A histidine on one of the target's helices, a turn away from a second histidine, marked a site bordered by loops rich in charged side chains. The target was the Holliday junction DNA helicase RuvB C-terminal domain-containing protein from the Terrabacteria group, and the binder was an antibody Fv.

Target sequence: RGTPRIANRLLRRVRDFAQVRGEGGITLPLAVEALERLQVDRLGLDHIDHKLLLAIIEKFAGGPVGLETMAAVIGEEAQTIEEVYEPYLLQIGLLQRTPRGRVVTPAAYAHFEMEVPKR

Starting binder: VH: QVQLVQSGAEVKKPGSSVKVSCKASGFTSYGDYINWVRQAPGQGLEYLGIINLLFGVANYNEKFKGRVTITADKSTSTAYMELSSLRSEDTAVYYCARSNLLSFLGEGAFDVWGQGTMVTVSS VL: DVVMTQSPLSLPVTLGQPASISCRSSQSLLDSNGYNLLYWFQQRPGQSPRRLIYQASNRASGVPDRFSGSGSGTDFTLKISRVEAEDVGVYYCMQTLKPKKTFGQGTKLEIK

Folding the sequences together gives this model.
Amino acid sequence: RGTPRIANRLLRRVRDFAQVRGEGGITLPLAVEALERLQVDRLGLDHIDHKLLLAIIEKFAGGPVGLETMAAVIGEEAQTIEEVYEPYLLQIGLLQRTPRGRVVTPAAYAHFEMEVPKR
Amino acid sequence: QVQLVQSGAEVKKPGSSVKVSCKASGFTSYGDYINWVRQAPGQGLEYLGIINLLFGVANYNEKFKGRVTITADKSTSTAYMELSSLRSEDTAVYYCARSNLLSFLGEGAFDVWGQGTMVTVSS
Amino acid sequence: DVVMTQSPLSLPVTLGQPASISCRSSQSLLDSNGYNLLYWFQQRPGQSPRRLIYQASNRASGVPDRFSGSGSGTDFTLKISRVEAEDVGVYYCMQTLKPKKTFGQGTKLEIK
Repeated sequence: RGTPRIANRLLRRVRDFAQVRGEGGITLPLAVEALERLQVDRLGLDHIDHKLLLAIIEKFAGGPVGLETMAAVIGEEAQTIEEVYEPYLLQIGLLQRTPRGRVVTPAAYAHFEMEVPKR
Repeated sequence: QVQLVQSGAEVKKPGSSVKVSCKASGFTSYGDYINWVRQAPGQGLEYLGIINLLFGVANYNEKFKGRVTITADKSTSTAYMELSSLRSEDTAVYYCARSNLLSFLGEGAFDVWGQGTMVTVSS
Repeated sequence: DVVMTQSPLSLPVTLGQPASISCRSSQSLLDSNGYNLLYWFQQRPGQSPRRLIYQASNRASGVPDRFSGSGSGTDFTLKISRVEAEDVGVYYCMQTLKPKKTFGQGTKLEIK
């Protein structure tokens, strides 16, 4: 199911949920509850991931856009975007870096059930 | 928990426009989308388009390009579908349906439907 | 467009007997992650559609266990193990592989 990168991100989120609930181990029922409560999609993206990608799509026609501009638009620290969110999005191919800034990929449009804009 | 309540039935003349509303209660996340689907009397289901409630990003069935406009009001959690240049063939029940893409198991797709809005186009 | 073809279009069934509805797509509905993007809906007379099955085989919350979905790729089946009077209505399959969602023609289930 999915790539090792997706699985590793999800396992970390499920384990964090289990520890907050005071449960030391991960069981199938706990994993299902965690996935439902954590509000992540089938690629392991959370609401900040959605906010970032959808903002690039809507406000910048998919990019290119600079890090500081993205930070200002979504209301997150540039360092948080660059260190916490961006690496995973680059790794799974929803985002690319170019010399002119960050660009969402056709895979990102497909994930959000959207057509890639021409040009 | 989530409910979709649509505006009431409408009778319209050919060439006019109709705007149907879909108010979501219990909206809690960035992942909520509203789909629009219609059903002519005695017919099957036909997809019109989708909108993200928070960002207002919409996508349309190309068949309706130029005639359908889908918008959202974040402050009221309400989506709108406007169909212009109405014809008798546009007589149908118009449904909104929620999809939540922040669902790992896919359990959020088309999971809640509005009650439907009858739009009748007659001269 | 992805064409969804249902059979039969009309399905009279005796109470308590099984029912089976077929849905065939013009192209494979497997996504890149191996999920079949096929859904089943029930529309009772005078009501809005109600989701029964998501991603080909997963029963939605509140749906009785007599409903099951199966199939992969292009061929999918909805089964009702024992038909009850409340099951009367029209059943639709739908694909979400493409941004333009498409539905089957519908199968009208009636009690003999």

Every structure and every verdict on binding came from computation, not measurement. Numbering ran sequentially along each chain, without an antibody scheme. Each candidate was compared with the parent, the best design so far, beginning with a binder that had no reliable pose.

Heavy-chain L101H, L102H and S103V, in CDR-H3, were flagged as a possible no-op for predicted affinity. The new H101 and V103 made backbone hydrogen bonds to target R42 and V40, respectively, and H101 also bonded to target E113, while H102 only grazed the target. These bonds brought no evident advantage, and the parent stayed.

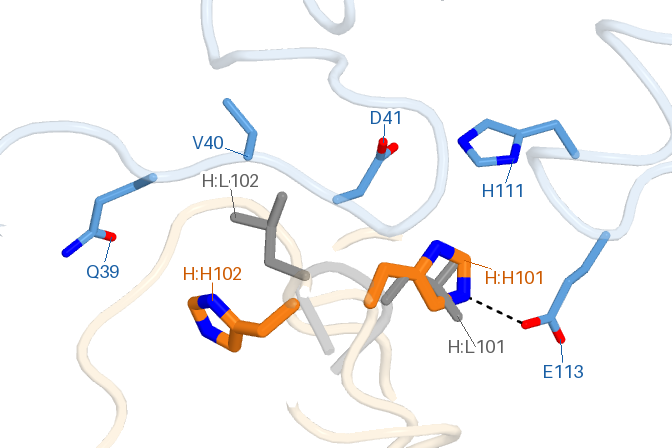
Heavy-chain L101H and L102H near target V40, D41 and E113, with the old binder laid onto the new pose (old side chains gray, new ones orange, target blue). Throughout, dashed lines are the polar contacts of just the one model drawn; the description keeps to bonds found in a majority of the models.

Once heavy-chain L102Y and L105D were made, the predicted interaction was undermined. Two CDR-H3 leucines became more polar, but neither candidate nor parent could be placed reliably, so contacts offered no explanation.

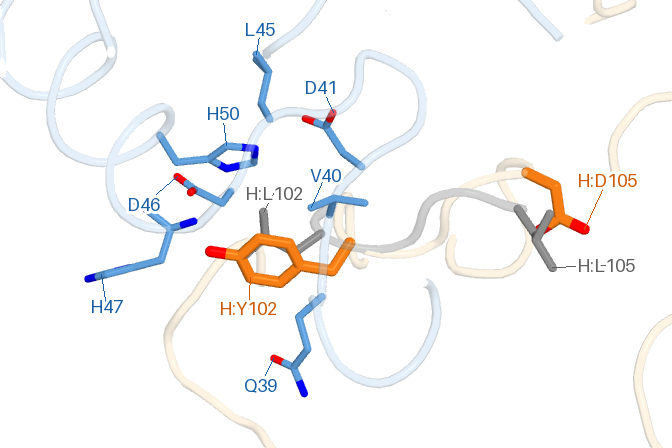
Heavy-chain L102Y and L105D with target D41, D46 and H50.

Given heavy-chain V57I and L105D, predicted binding stayed about level. The isoleucine, in CDR-H2, rested against target E58 and M114, while the aspartate found no lasting partner. Neither was kept.

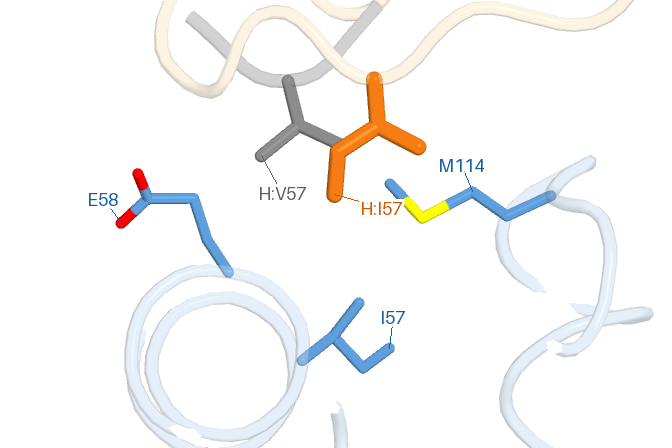
Heavy-chain V57I with target I57, E58 and M114.

Heavy-chain F55H and L101I were predicted to favor complex formation strongly. In CDR-H2, the histidine lay against target L54 and hydrogen-bonded to target E58; in CDR-H3, the branched isoleucine met target H50 and H111. Contacts on two helices may have settled the pose, although neither replacement could be credited alone. This candidate became the parent.

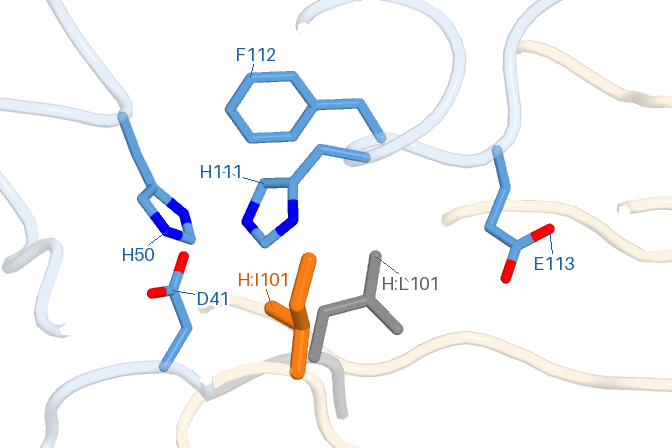
Heavy-chain L101I with target H50, H111 and F112.

The modelled interface for heavy-chain L54Y with light-chain N33D was likely worse than the parent's. Heavy-chain position 54 had no steady contact before or after. In CDR-L1, an asparagine that had brushed target R42 and L43 became an aspartate salt-bridged to target R1 and R42. Despite some new packing elsewhere, heavy-chain Y33 and I50 lost target E113, which perhaps outweighed the gains.

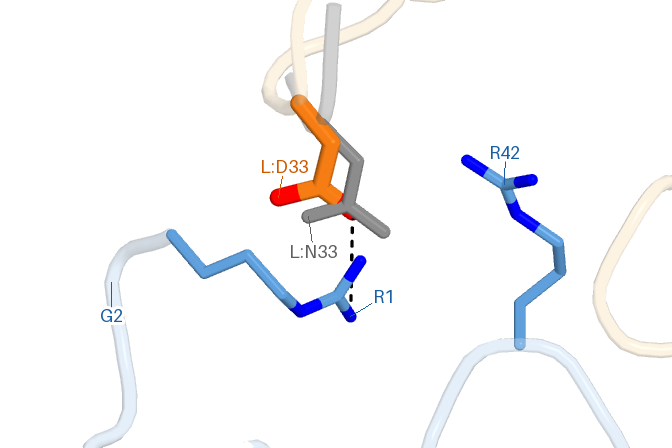
Light-chain N33D near target R1 and R42, with the old binder laid onto the new pose.

The complex bearing light-chain N33D alone was predicted to be far looser than the parent's. Glancing contacts with target R42 and L43 gave way to an uncertain pose. An acid near an arginine looked complementary, and the contacts did not explain the loss.

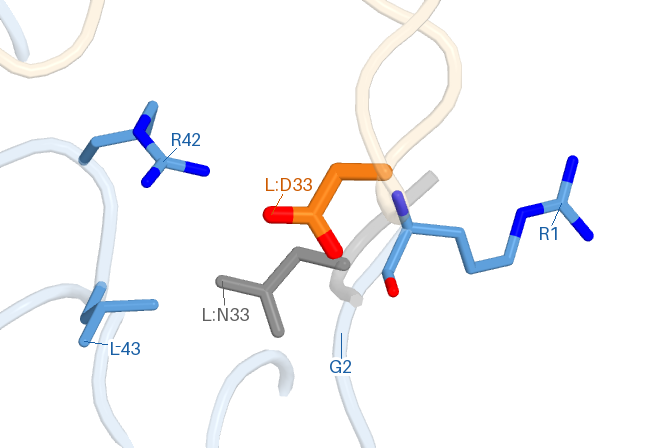
Light-chain N33D with target R1, R42 and L43.

Heavy-chain Y30T and N59I were flagged for a possible large loss of predicted affinity. The CDR-H1 tyrosine had leaned on target H47 and H50, and the CDR-H2 asparagine had hydrogen-bonded to the backbone of target E113. No dependable pose remained. Threonine lacked the ring and isoleucine the polar amide, so either could have been responsible.

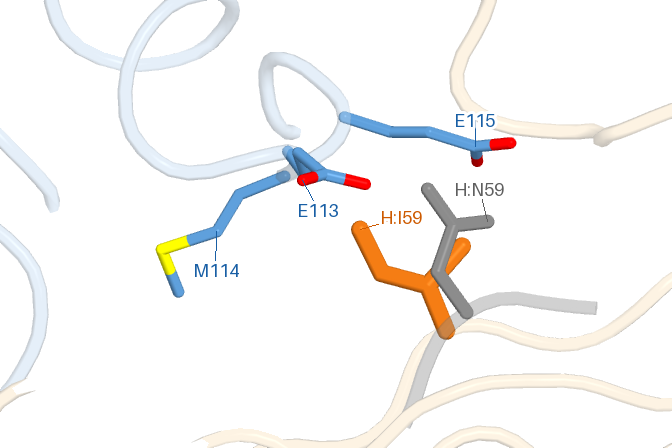
Heavy-chain N59I with target E113, M114 and E115.

Once heavy-chain L54Y was made alone, the predicted interaction was preserved much as in the parent. Neither leucine nor tyrosine engaged the target steadily in this pose, and the replacement was not kept.

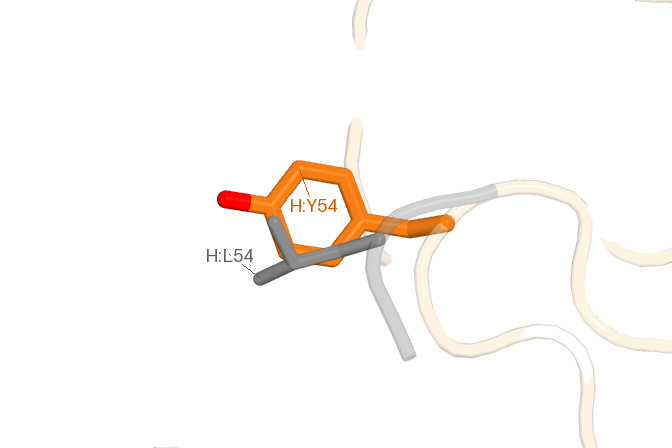
Heavy-chain L54Y, with no target residue close enough to draw.

Given heavy-chain H55F and I101L with light-chain N33D, predicted binding dropped sharply. Phenylalanine lay along target K51, L54 and A55 but could not keep the hydrogen bond to target E58. Leucine met target F112 in place of H50 and H111. The aspartate's salt bridge to target R42 apparently did not compensate.

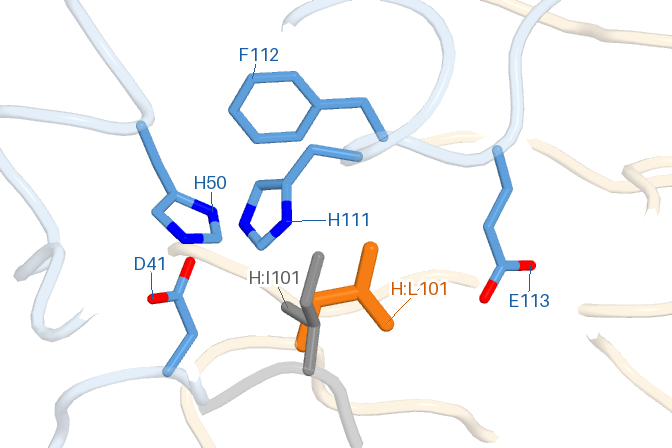
Heavy-chain I101L with target H50, H111 and F112.

Heavy-chain Y30F, L54Y and H55F were predicted to favor complex formation. The pose shifted. Heavy-chain F30 kept target H47 and H50 and added Q39 and D46, while heavy-chain Y54 now hydrogen-bonded to target H47. Heavy-chain F55 gave up the bond to target E58 but covered H47, H50, K51 and L54. Three rings gathered around the target histidines plausibly repaid the loss of heavy-chain Y33's contacts with target F112 and E113. This candidate became the parent.

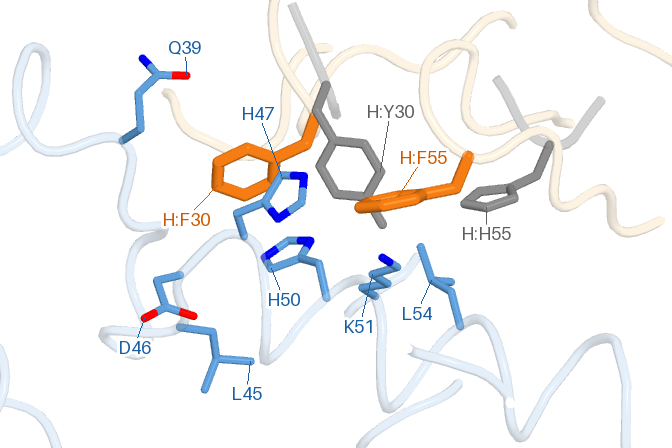
Heavy-chain Y30F and H55F with target H47, H50, K51 and L54.

The modelled interface for heavy-chain F104I was likely about as good as the parent's. The CDR-H3 ring had touched target L35, V40, D41 and R42, whereas isoleucine reached only L35, suggesting that the extra reach contributed little. The parent stayed.

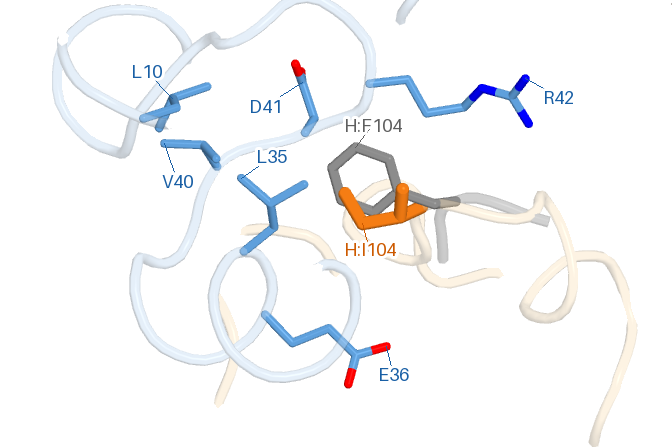
Heavy-chain F104I with target L35, V40, D41 and R42.

The complex bearing heavy-chain F55H was predicted to be far looser than the parent's. Histidine kept target L54 but lost H47, H50 and K51, and heavy-chain N52 and V57 slipped off target L54. Histidine had belonged to an earlier gain, so the preference for a larger, less polar ring probably depended on heavy-chain F30, Y54 or both.

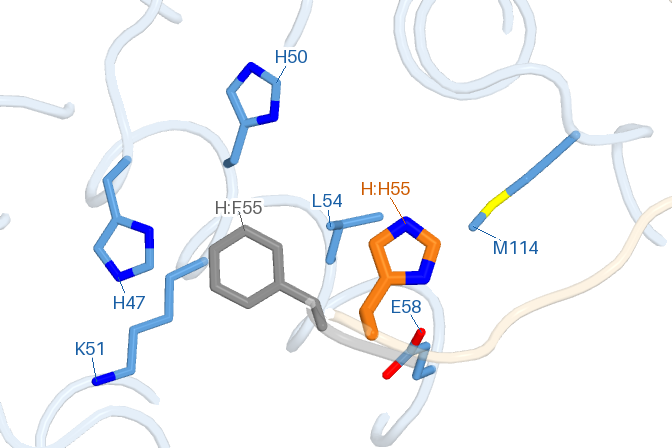
Heavy-chain F55H with target H47, H50, K51 and L54.

Heavy-chain L102Y and F104Y with light-chain P99A were flagged for a possible large loss of predicted affinity. Heavy-chain Y102 extended from target D41 to Q39 and V40, but heavy-chain Y104 retained only target R42. In CDR-L3, alanine lost proline's contact with target E113. Heavy-chain E62 also approached target E115, a likely repulsion. No single cause could be separated.

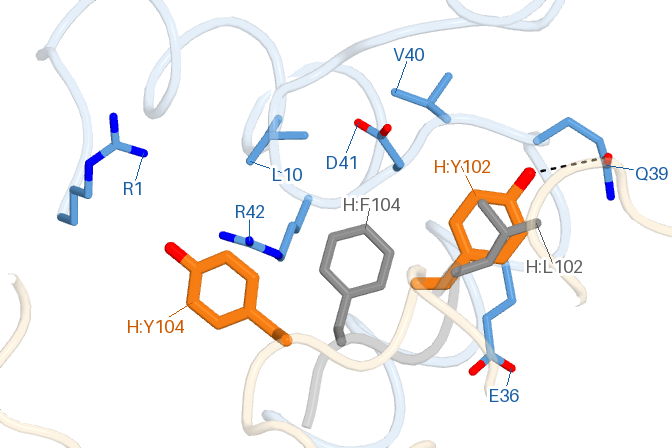
Heavy-chain L102Y and F104Y with target Q39, V40, D41 and R42.

Once light-chain N33D was made in this parent, the predicted interaction was strengthened. Asparagine had skimmed target R1 and T3; aspartate formed a salt bridge with target R42. Light-chain P99 gained target A110, while heavy-chain F104 released target V40 and D41. The same replacement had been costly before, so its benefit probably depended on the shifted pose. This candidate became the parent.

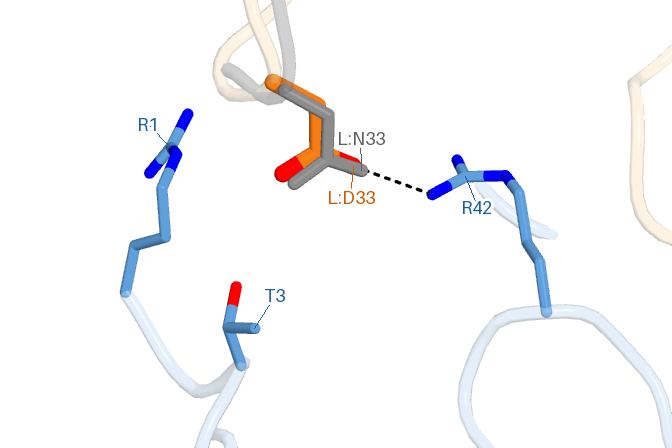
Light-chain N33D with target R1, T3 and R42.

Given heavy-chain Y54N with light-chain S32K and K101N, predicted binding dropped steeply. The pose became uncertain. The tyrosine had bonded to target H47, and the CDR-L3 lysine had held target E113 through a salt bridge and a hydrogen bond to its backbone; the serine had had no steady partner. Short, neutral asparagines probably could not fill either role, though the replacements were not tested separately.

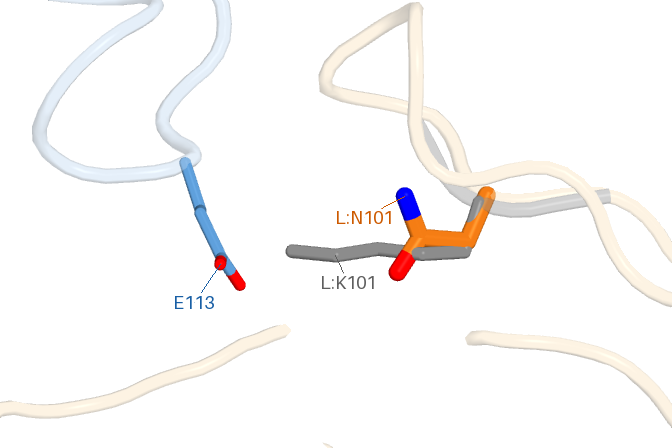
Light-chain K101N near target E113, with the variant laid onto the earlier design's pose.

Heavy-chain I101R and light-chain K100Q were predicted to disfavor complex formation strongly. Isoleucine had nestled against target H50 and F112, whereas the long, charged arginine made only glancing contacts. In CDR-L3, glutamine lost lysine's contact with target E115. Either change could have mattered.

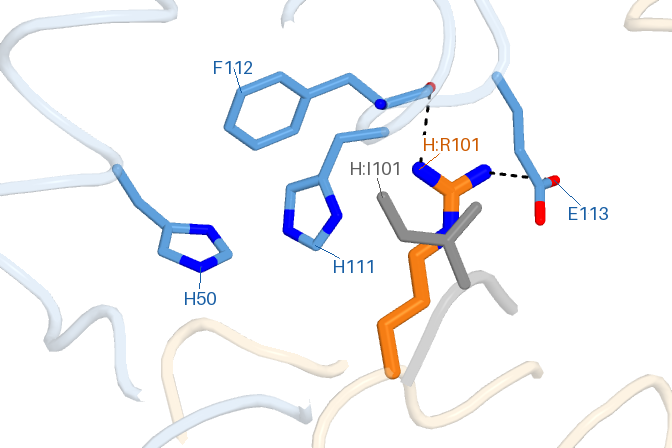
Heavy-chain I101R with target H50, H111, F112 and E113.

The modelled interface for light-chain K100Q alone was likely far worse than the parent's. Glutamine kept the contact with target E115 and even added a hydrogen bond, but heavy-chain E62 lost its packing against target K118 and drew near target E115. The lysine's positive charge may have eased repulsion between those acids. This loss also meant that the preceding one could not be pinned on the arginine.

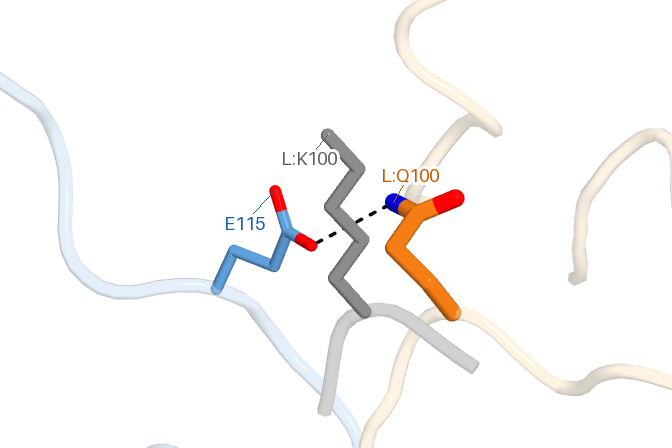
Light-chain K100Q with target E115.

The best design overall carried heavy-chain Y30F, L54Y and L101I with light-chain N33D, and heavy-chain position 55 was again phenylalanine. Its predicted binding was far better than that of the starting binder, and its interface was modelled with confidence.

Final binder: VH: QVQLVQSGAEVKKPGSSVKVSCKASGFTSFGDYINWVRQAPGQGLEYLGIINLYFGVANYNEKFKGRVTITADKSTSTAYMELSSLRSEDTAVYYCARSNILSFLGEGAFDVWGQGTMVTVSS VL: DVVMTQSPLSLPVTLGQPASISCRSSQSLLDSDGYNLLYWFQQRPGQSPRRLIYQASNRASGVPDRFSGSGSGTDFTLKISRVEAEDVGVYYCMQTLKPKKTFGQGTKLEIK

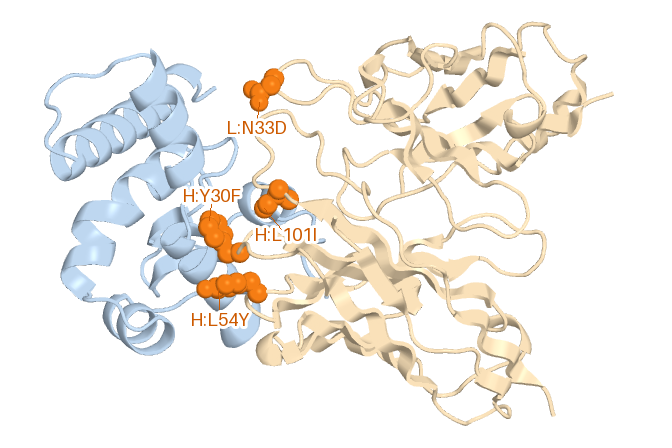
The whole final complex, with the target pale blue, the binder pale orange and side chains that differ from the start as orange spheres.

The predictions favored aromatic rings around target H47 and H50: phenylalanines at heavy-chain 30 and 55 and a hydrogen-bonding tyrosine at heavy-chain 54, with a compact hydrophobe, heavy-chain I101, against target H50 and F112. At the loops they favored complementary charge, with light-chain K100 and K101 facing target E115 and E113, heavy-chain E62 facing target K118 and, only with the rings in place, light-chain D33 facing target R42. Heavy-chain 104 tolerated a smaller hydrophobe.

They disfavored histidine at heavy-chain 55 within that aromatic cluster and a neutral glutamine at light-chain 100. Combinations that removed the ring at heavy-chain 30 or 54, or the lysine at light-chain 101, also fared poorly, as did candidates that gained a hydrogen bond or salt bridge while giving up packing around target E113 and E115.